# A nanobody against the addiction module toxin RelE

An aspartate stands out from a helix of the addiction module toxin RelE, from Alphaproteobacteria, placing a negative charge beside a patch of small and aliphatic side chains. The binder here is a nanobody modelled against that helix and the nearby strands. Nothing has been tested at the bench: the structures and all effects on binding are computed predictions.

Target sequence: MDKAPVHTVVATLAFQKRAKALGVSEAELNAIYDLYQSNPGFGKVEPRTGGLRKGRVAKAATGKSGGYRVFSFFADAANPVFLLWMIDKTDDDSLTGEQKNAFKAALAKLKKELRK

Starting nanobody: QVQLQESGGGLVQAGGSLRLSCKASGITYRIKGMTWYRQAPGKERELVALINSEGAIITVDSVKGRFTISRDNVQNTVYLEMNNLKPEDTAVYYCNAGLFGVRVNYWGQGTQVTVSS

Residues are numbered sequentially along each chain, without an antibody numbering scheme. In the starting model the aspartate, target D34, forms a salt bridge with binder K32 and a hydrogen bond with binder N52. CDR2 covers the helix around target A27 and A31, while CDR3 and the adjoining framework pair with the target's N-terminal strand. Each variant makes one or two swaps in the running best and is compared with it.

## CDR1 and CDR3

G98A, in the binder's CDR3, leaves predicted affinity about the same. Neither the glycine nor the alanine keeps a steady contact with the target, so the added methyl group seems to be tolerated without having anything to offer. The starting design remains the running best.

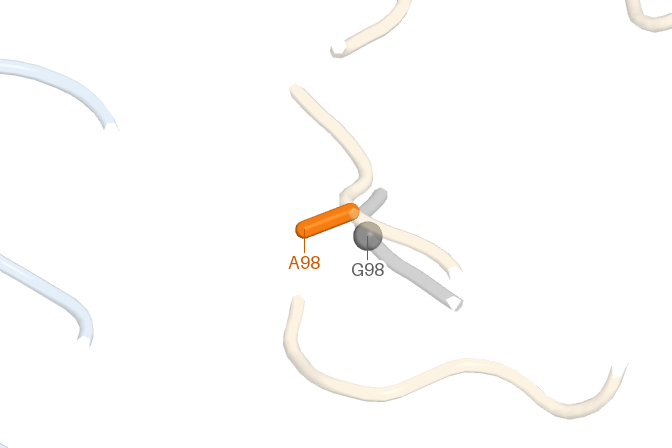
Binder swap G98A, with no target residue near enough to draw; close-ups show the old side chain in gray, the new one in orange and target residues in blue. Here and below, any dashes link polar atoms that lie close in one sampled model; the text goes by what most predictions agree on, which may be fewer bonds.

With G33P in CDR1 and N105H in CDR3, predicted affinity rises. Binder G33 has no steady target contact, whereas proline packs against target D34 and may also stiffen the loop beside binder K32. Binder N105 makes a backbone hydrogen bond with target A4 and a hydrogen bond to S38. Histidine keeps the backbone pairing, lies against target A4, V6 and S38, and hydrogen bonds to the backbone of P5. Its flat, polar ring plausibly suits a spot that offers both small side chains and exposed backbone.

Elsewhere, binder N52 gains packing on target A31, and binder D61 loses its packing on target R56. The two swaps arrive together, so neither can take the credit alone. Both are carried forward in the new running best.

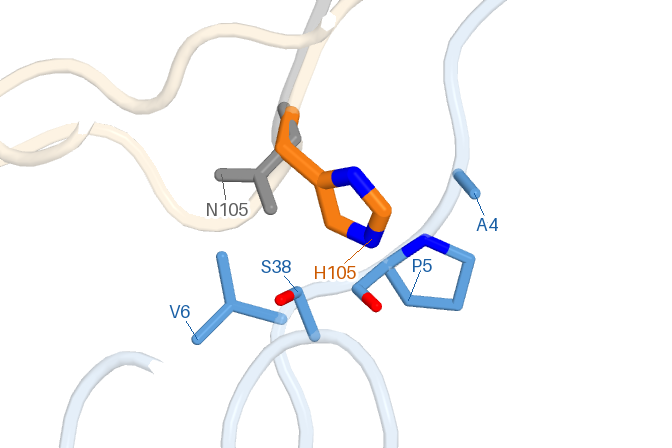
Binder swap N105H with target A4, P5, V6 and S38.

## The hydrophobic patch and the N-terminal strand

The CDR2 pair A56P and I58T is predicted to bind far worse, and the model no longer places the nanobody with confidence. In the running best, binder A56 rests on target A27, while binder I58 fits among target A31, I32, L35 and V57, bridging the helix and a strand. Threonine would bring a smaller, polar group into that hydrophobic patch, and proline would constrain the CDR2 backbone. Either could be responsible, and neither is kept.

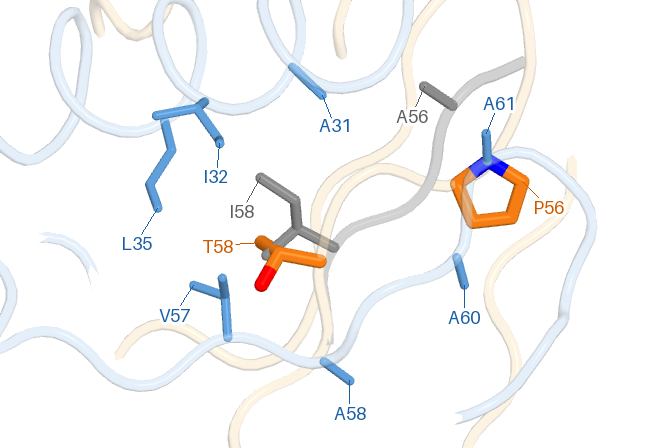
Binder swaps I58T and A56P, overlaid on the earlier pose, with target A31, I32, L35, V57, A58, A60 and A61.

Combining L50F with I58K, also in CDR2, makes predicted affinity fall sharply, with no reliable binding pose. Binder L50 lies across target A31, D34 and L35, sharing part of the helix with binder I58. Phenylalanine is bulkier than leucine, and lysine would put a charge among nonpolar side chains. This variant cannot separate the two possible costs.

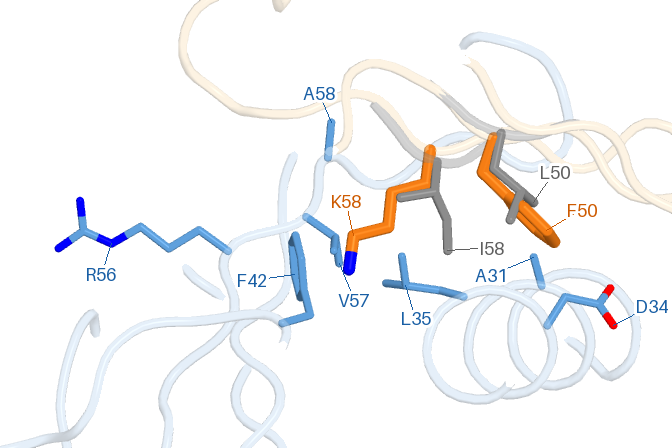
Binder swaps I58K and L50F, overlaid on the earlier pose, with target A31, D34, L35, F42, R56, V57 and A58.

H105M, in CDR3, is predicted to bind worse. Methionine retains the backbone pairing with target A4 and the packing on V6 and S38, but gives up the packing on A4 and the hydrogen bond to the P5 backbone. Other contacts appear, with binder R45 and W107 reaching target M1 and binder R103 settling against target V6, yet they do not make up the difference. The position seems to reward a side chain that can both pack and hydrogen bond, and histidine stays.

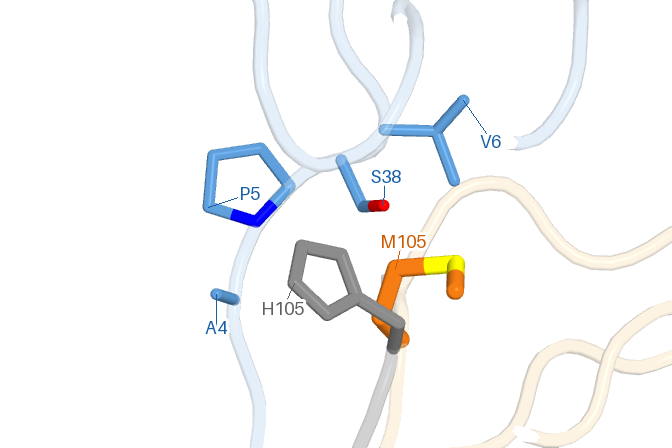
Binder swap H105M with target A4, P5, V6 and S38.

When L50F is made by itself, predicted affinity falls steeply and the nanobody's placement becomes uncertain. This swap is therefore enough to undo the modelled complex without I58K, though that does not show the lysine to be harmless. Phenylalanine is hydrophobic like leucine, so the likely problem is shape: a rigid ring may not follow the helix surface at target A31, D34 and L35.

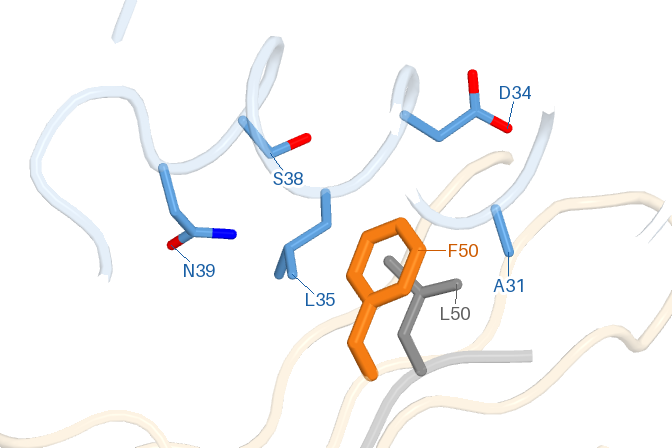
Binder swap L50F with target A31, D34, L35, S38 and N39.

Predicted affinity falls with R103W in CDR3. Arginine and tryptophan make the same backbone hydrogen bond with target V6, and the indole picks up no steady packing. The contacts do not explain the decline, and the running best keeps its arginine.

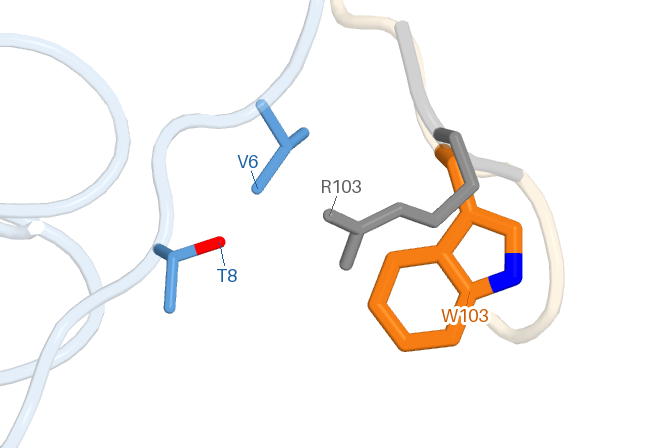
Binder swap R103W with target V6 and T8.

A variant carrying L50H and I58R is predicted to bind much worse, and no dependable pose emerges. Both aliphatic side chains over target A31 and L35 are replaced, one by a polar ring and the other by a long, charged group. Burying these would probably cost favorable interactions with water, although the share of each swap is unknown.

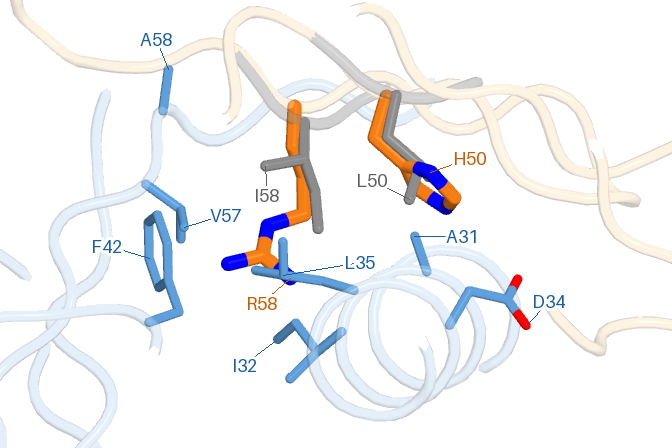
Binder swaps I58R and L50H, overlaid on the earlier pose, with target A31, I32, D34, L35, F42, V57 and A58.

I58V brings a large fall in predicted affinity, again leaving the model unsure where the nanobody sits. Valine is branched and hydrophobic like isoleucine, and only one carbon smaller. That so modest a change costs so much suggests that the patch formed by target A31, I32, L35 and V57 needs a close fit as well as nonpolar chemistry. The running best is still the design with P33 and H105.

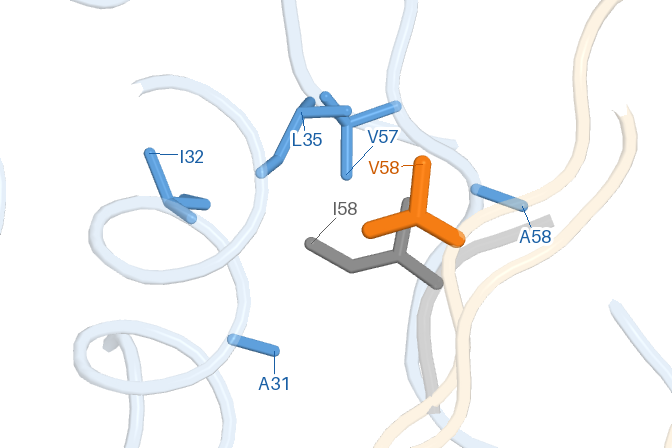
Binder swap I58V with target A31, I32, L35, V57 and A58.

## The CDR2 turn and the strand pairings

Together, G55L and I57R in CDR2 are predicted to bind far worse, with no trustworthy pose. Binder G55 only grazes target A61, and binder I57 brushes target A58, A60 and A61, so lost contacts explain little. Glycine may permit a turn that leucine strains, or the larger side chains may crowd the target's loop. Both explanations are conjecture, and both swaps are dropped.

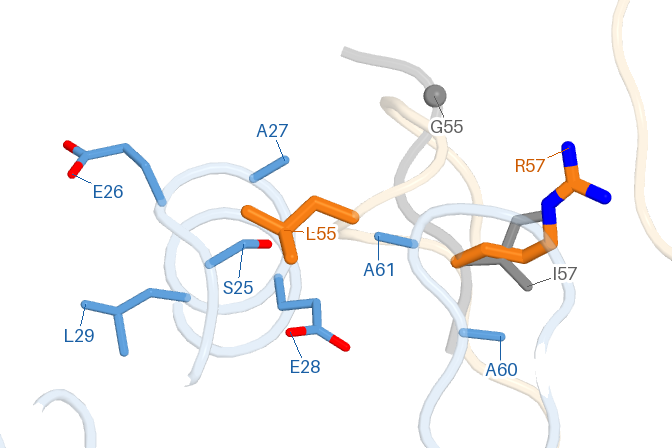
Binder swaps I57R and G55L, overlaid on the earlier pose, with target S25 to L29, A60 and A61.

For E54F, in the same turn, predicted affinity falls a long way and the model finds no convincing placement. Binder E54 packs on target A27 and N30 and hydrogen bonds to N30. Phenylalanine can offer neither that bond nor the charge, which suggests that glutamate's polar end matters at this edge of the helix.

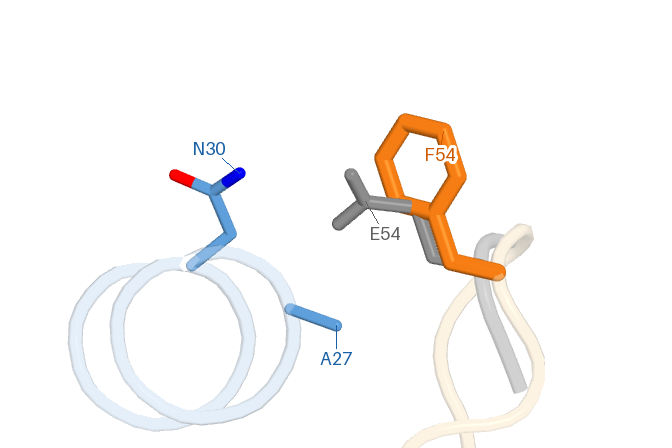
Binder swap E54F with target A27 and N30.

Pairing A56L in CDR2 with Y106L in CDR3 gives a variant predicted to bind much worse, without a well-defined pose. Leucine may be too large for the place where binder A56 meets target A27. It also removes the ring of binder Y106, which lies against target K3. The swaps affect separate parts of the interface, and either or both could account for the loss.

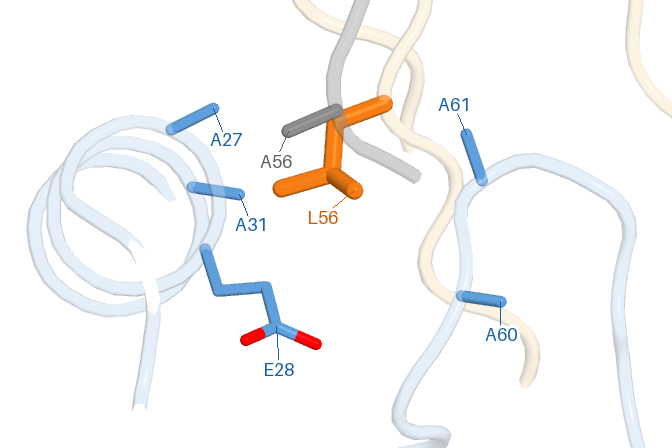
Binder swap A56L with target A27, E28, A31, A60 and A61.

V104Y, in CDR3, is predicted to bind better. Valine packs on target K3 and A4, and tyrosine keeps both contacts while extending to P5. Aromatic rings often sit well against proline and the hydrocarbon stem of lysine, so broader coverage of the N-terminal strand is a likely reason for the gain. Y104 joins P33 and H105 in the running best.

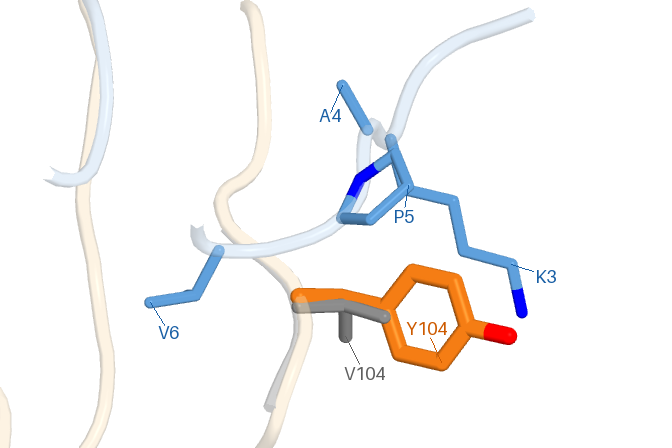
Binder swap V104Y with target K3, A4, P5 and V6.

With Y106E, two positions along, predicted affinity falls sharply and confidence in the pose is lost. A glutamate near target K3 might look like a chance for a salt bridge, but the tyrosine's contact there is one of packing. The ring's broad surface appears to be worth more than an opposite charge, and the nearby target D2 could also repel an acid.

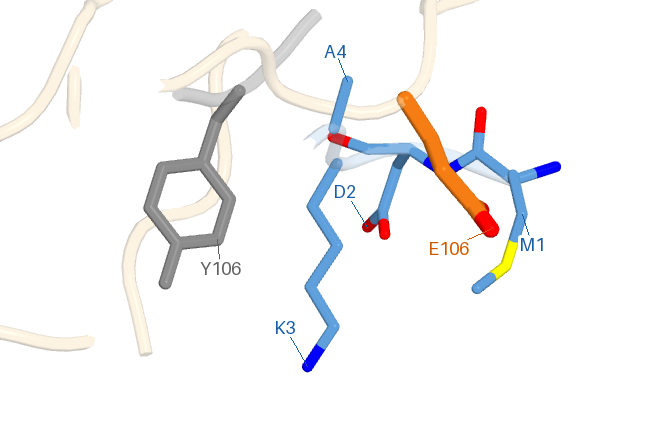
Binder swap Y106E, overlaid on the earlier pose, with target M1, D2, K3 and A4.

A56G with Y106R is predicted to bind far worse, and the model cannot settle on a complex. Glycine removes the methyl group that touches target A27 and loosens the turn, while arginine replaces the ring on target K3 with a like charge. Every replacement of binder Y106 so far lacks an aromatic ring and fares badly. Binder A56 has only been changed alongside another swap, so its own importance is less certain.

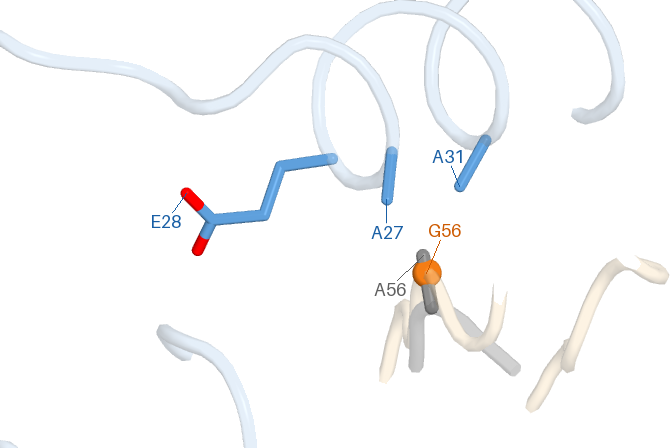
Binder swap A56G with target A27, E28 and A31.

Predicted affinity falls heavily for L50P with E54Q, both in CDR2, and no reliable pose is found. Proline would shorten the side chain lying on target A31, D34 and L35 and could distort the binder strand beneath it. Glutamine loses the charge of binder E54 but could in principle still hydrogen bond to target N30. Proline looks the more disruptive change, though the pair cannot establish that.

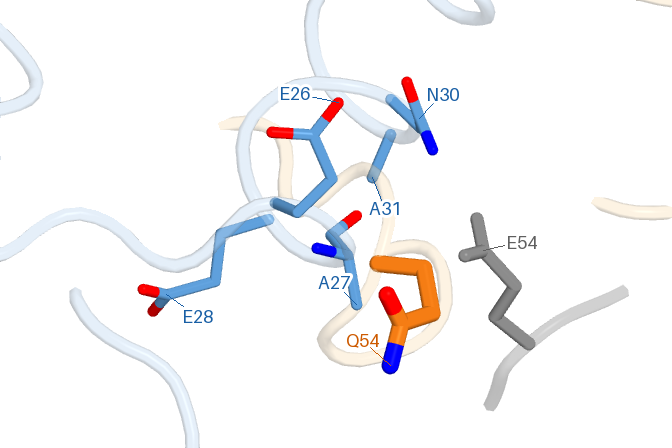
Binder swap E54Q, overlaid on the earlier pose, with target E26, A27, E28, N30 and A31.

T59Y, at the end of CDR2, makes predicted affinity rise. Threonine pairs with target A58 through a backbone hydrogen bond. Tyrosine preserves that pairing and adds packing on target A60, apparently covering a small nonpolar surface that the shorter side chain leaves unused. The swap is carried into the running best.

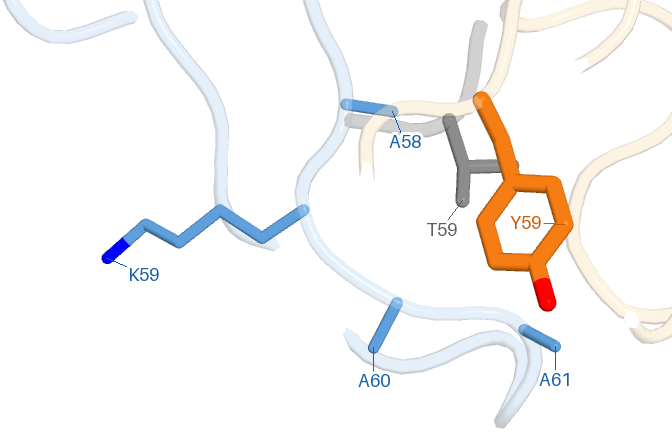
Binder swap T59Y with target A58, K59, A60 and A61.

## The whole complex

The best design overall carries G33P, T59Y, V104Y and N105H. It is predicted to bind far better than the starting nanobody, and its interface is modelled with confidence.

Final nanobody: QVQLQESGGGLVQAGGSLRLSCKASGITYRIKPMTWYRQAPGKERELVALINSEGAIIYVDSVKGRFTISRDNVQNTVYLEMNNLKPEDTAVYYCNAGLFGVRYHYWGQGTQVTVSS

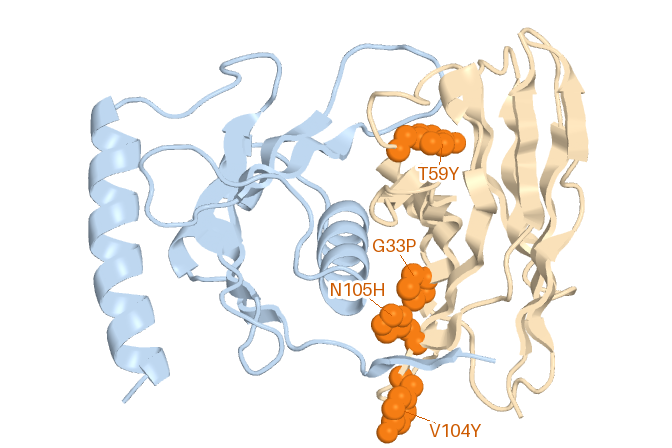
The whole final complex, with the target in pale blue, the binder in pale orange and the side chains that differ from the start as orange spheres.

## What RelE wants from a binder

On the helix, the predictions favor closely fitted aliphatic side chains: binder L50 over target A31, D34 and L35, and binder I58 among target A31, I32, L35 and V57. Even phenylalanine at 50 or valine at 58 is heavily penalized, and no paired variant with polar or charged residues there holds up. Around this core, binder E54 hydrogen bonds to target N30, and binder K32, which is never swapped, keeps its salt bridge with target D34. Proline at binder 33 adds packing on D34, although its benefit is not isolated.

Along the strands, the predictions favor intact backbone pairing with target D2, A4, V6 and A58, reinforced by rings that have a surface to lie on. These are binder Y104 over target K3 to P5, binder Y106 against target M1 and K3, and binder Y59 on target A60. At binder 105 they prefer histidine, which both packs and hydrogen bonds to the target's backbone.

The predictions argue against aromatic bulk at binder 54 or 103 and against trading the ring at 106 for a charge. They also favor leaving binder G55, A56 and I57 as they are, though that advice rests on paired swaps alone.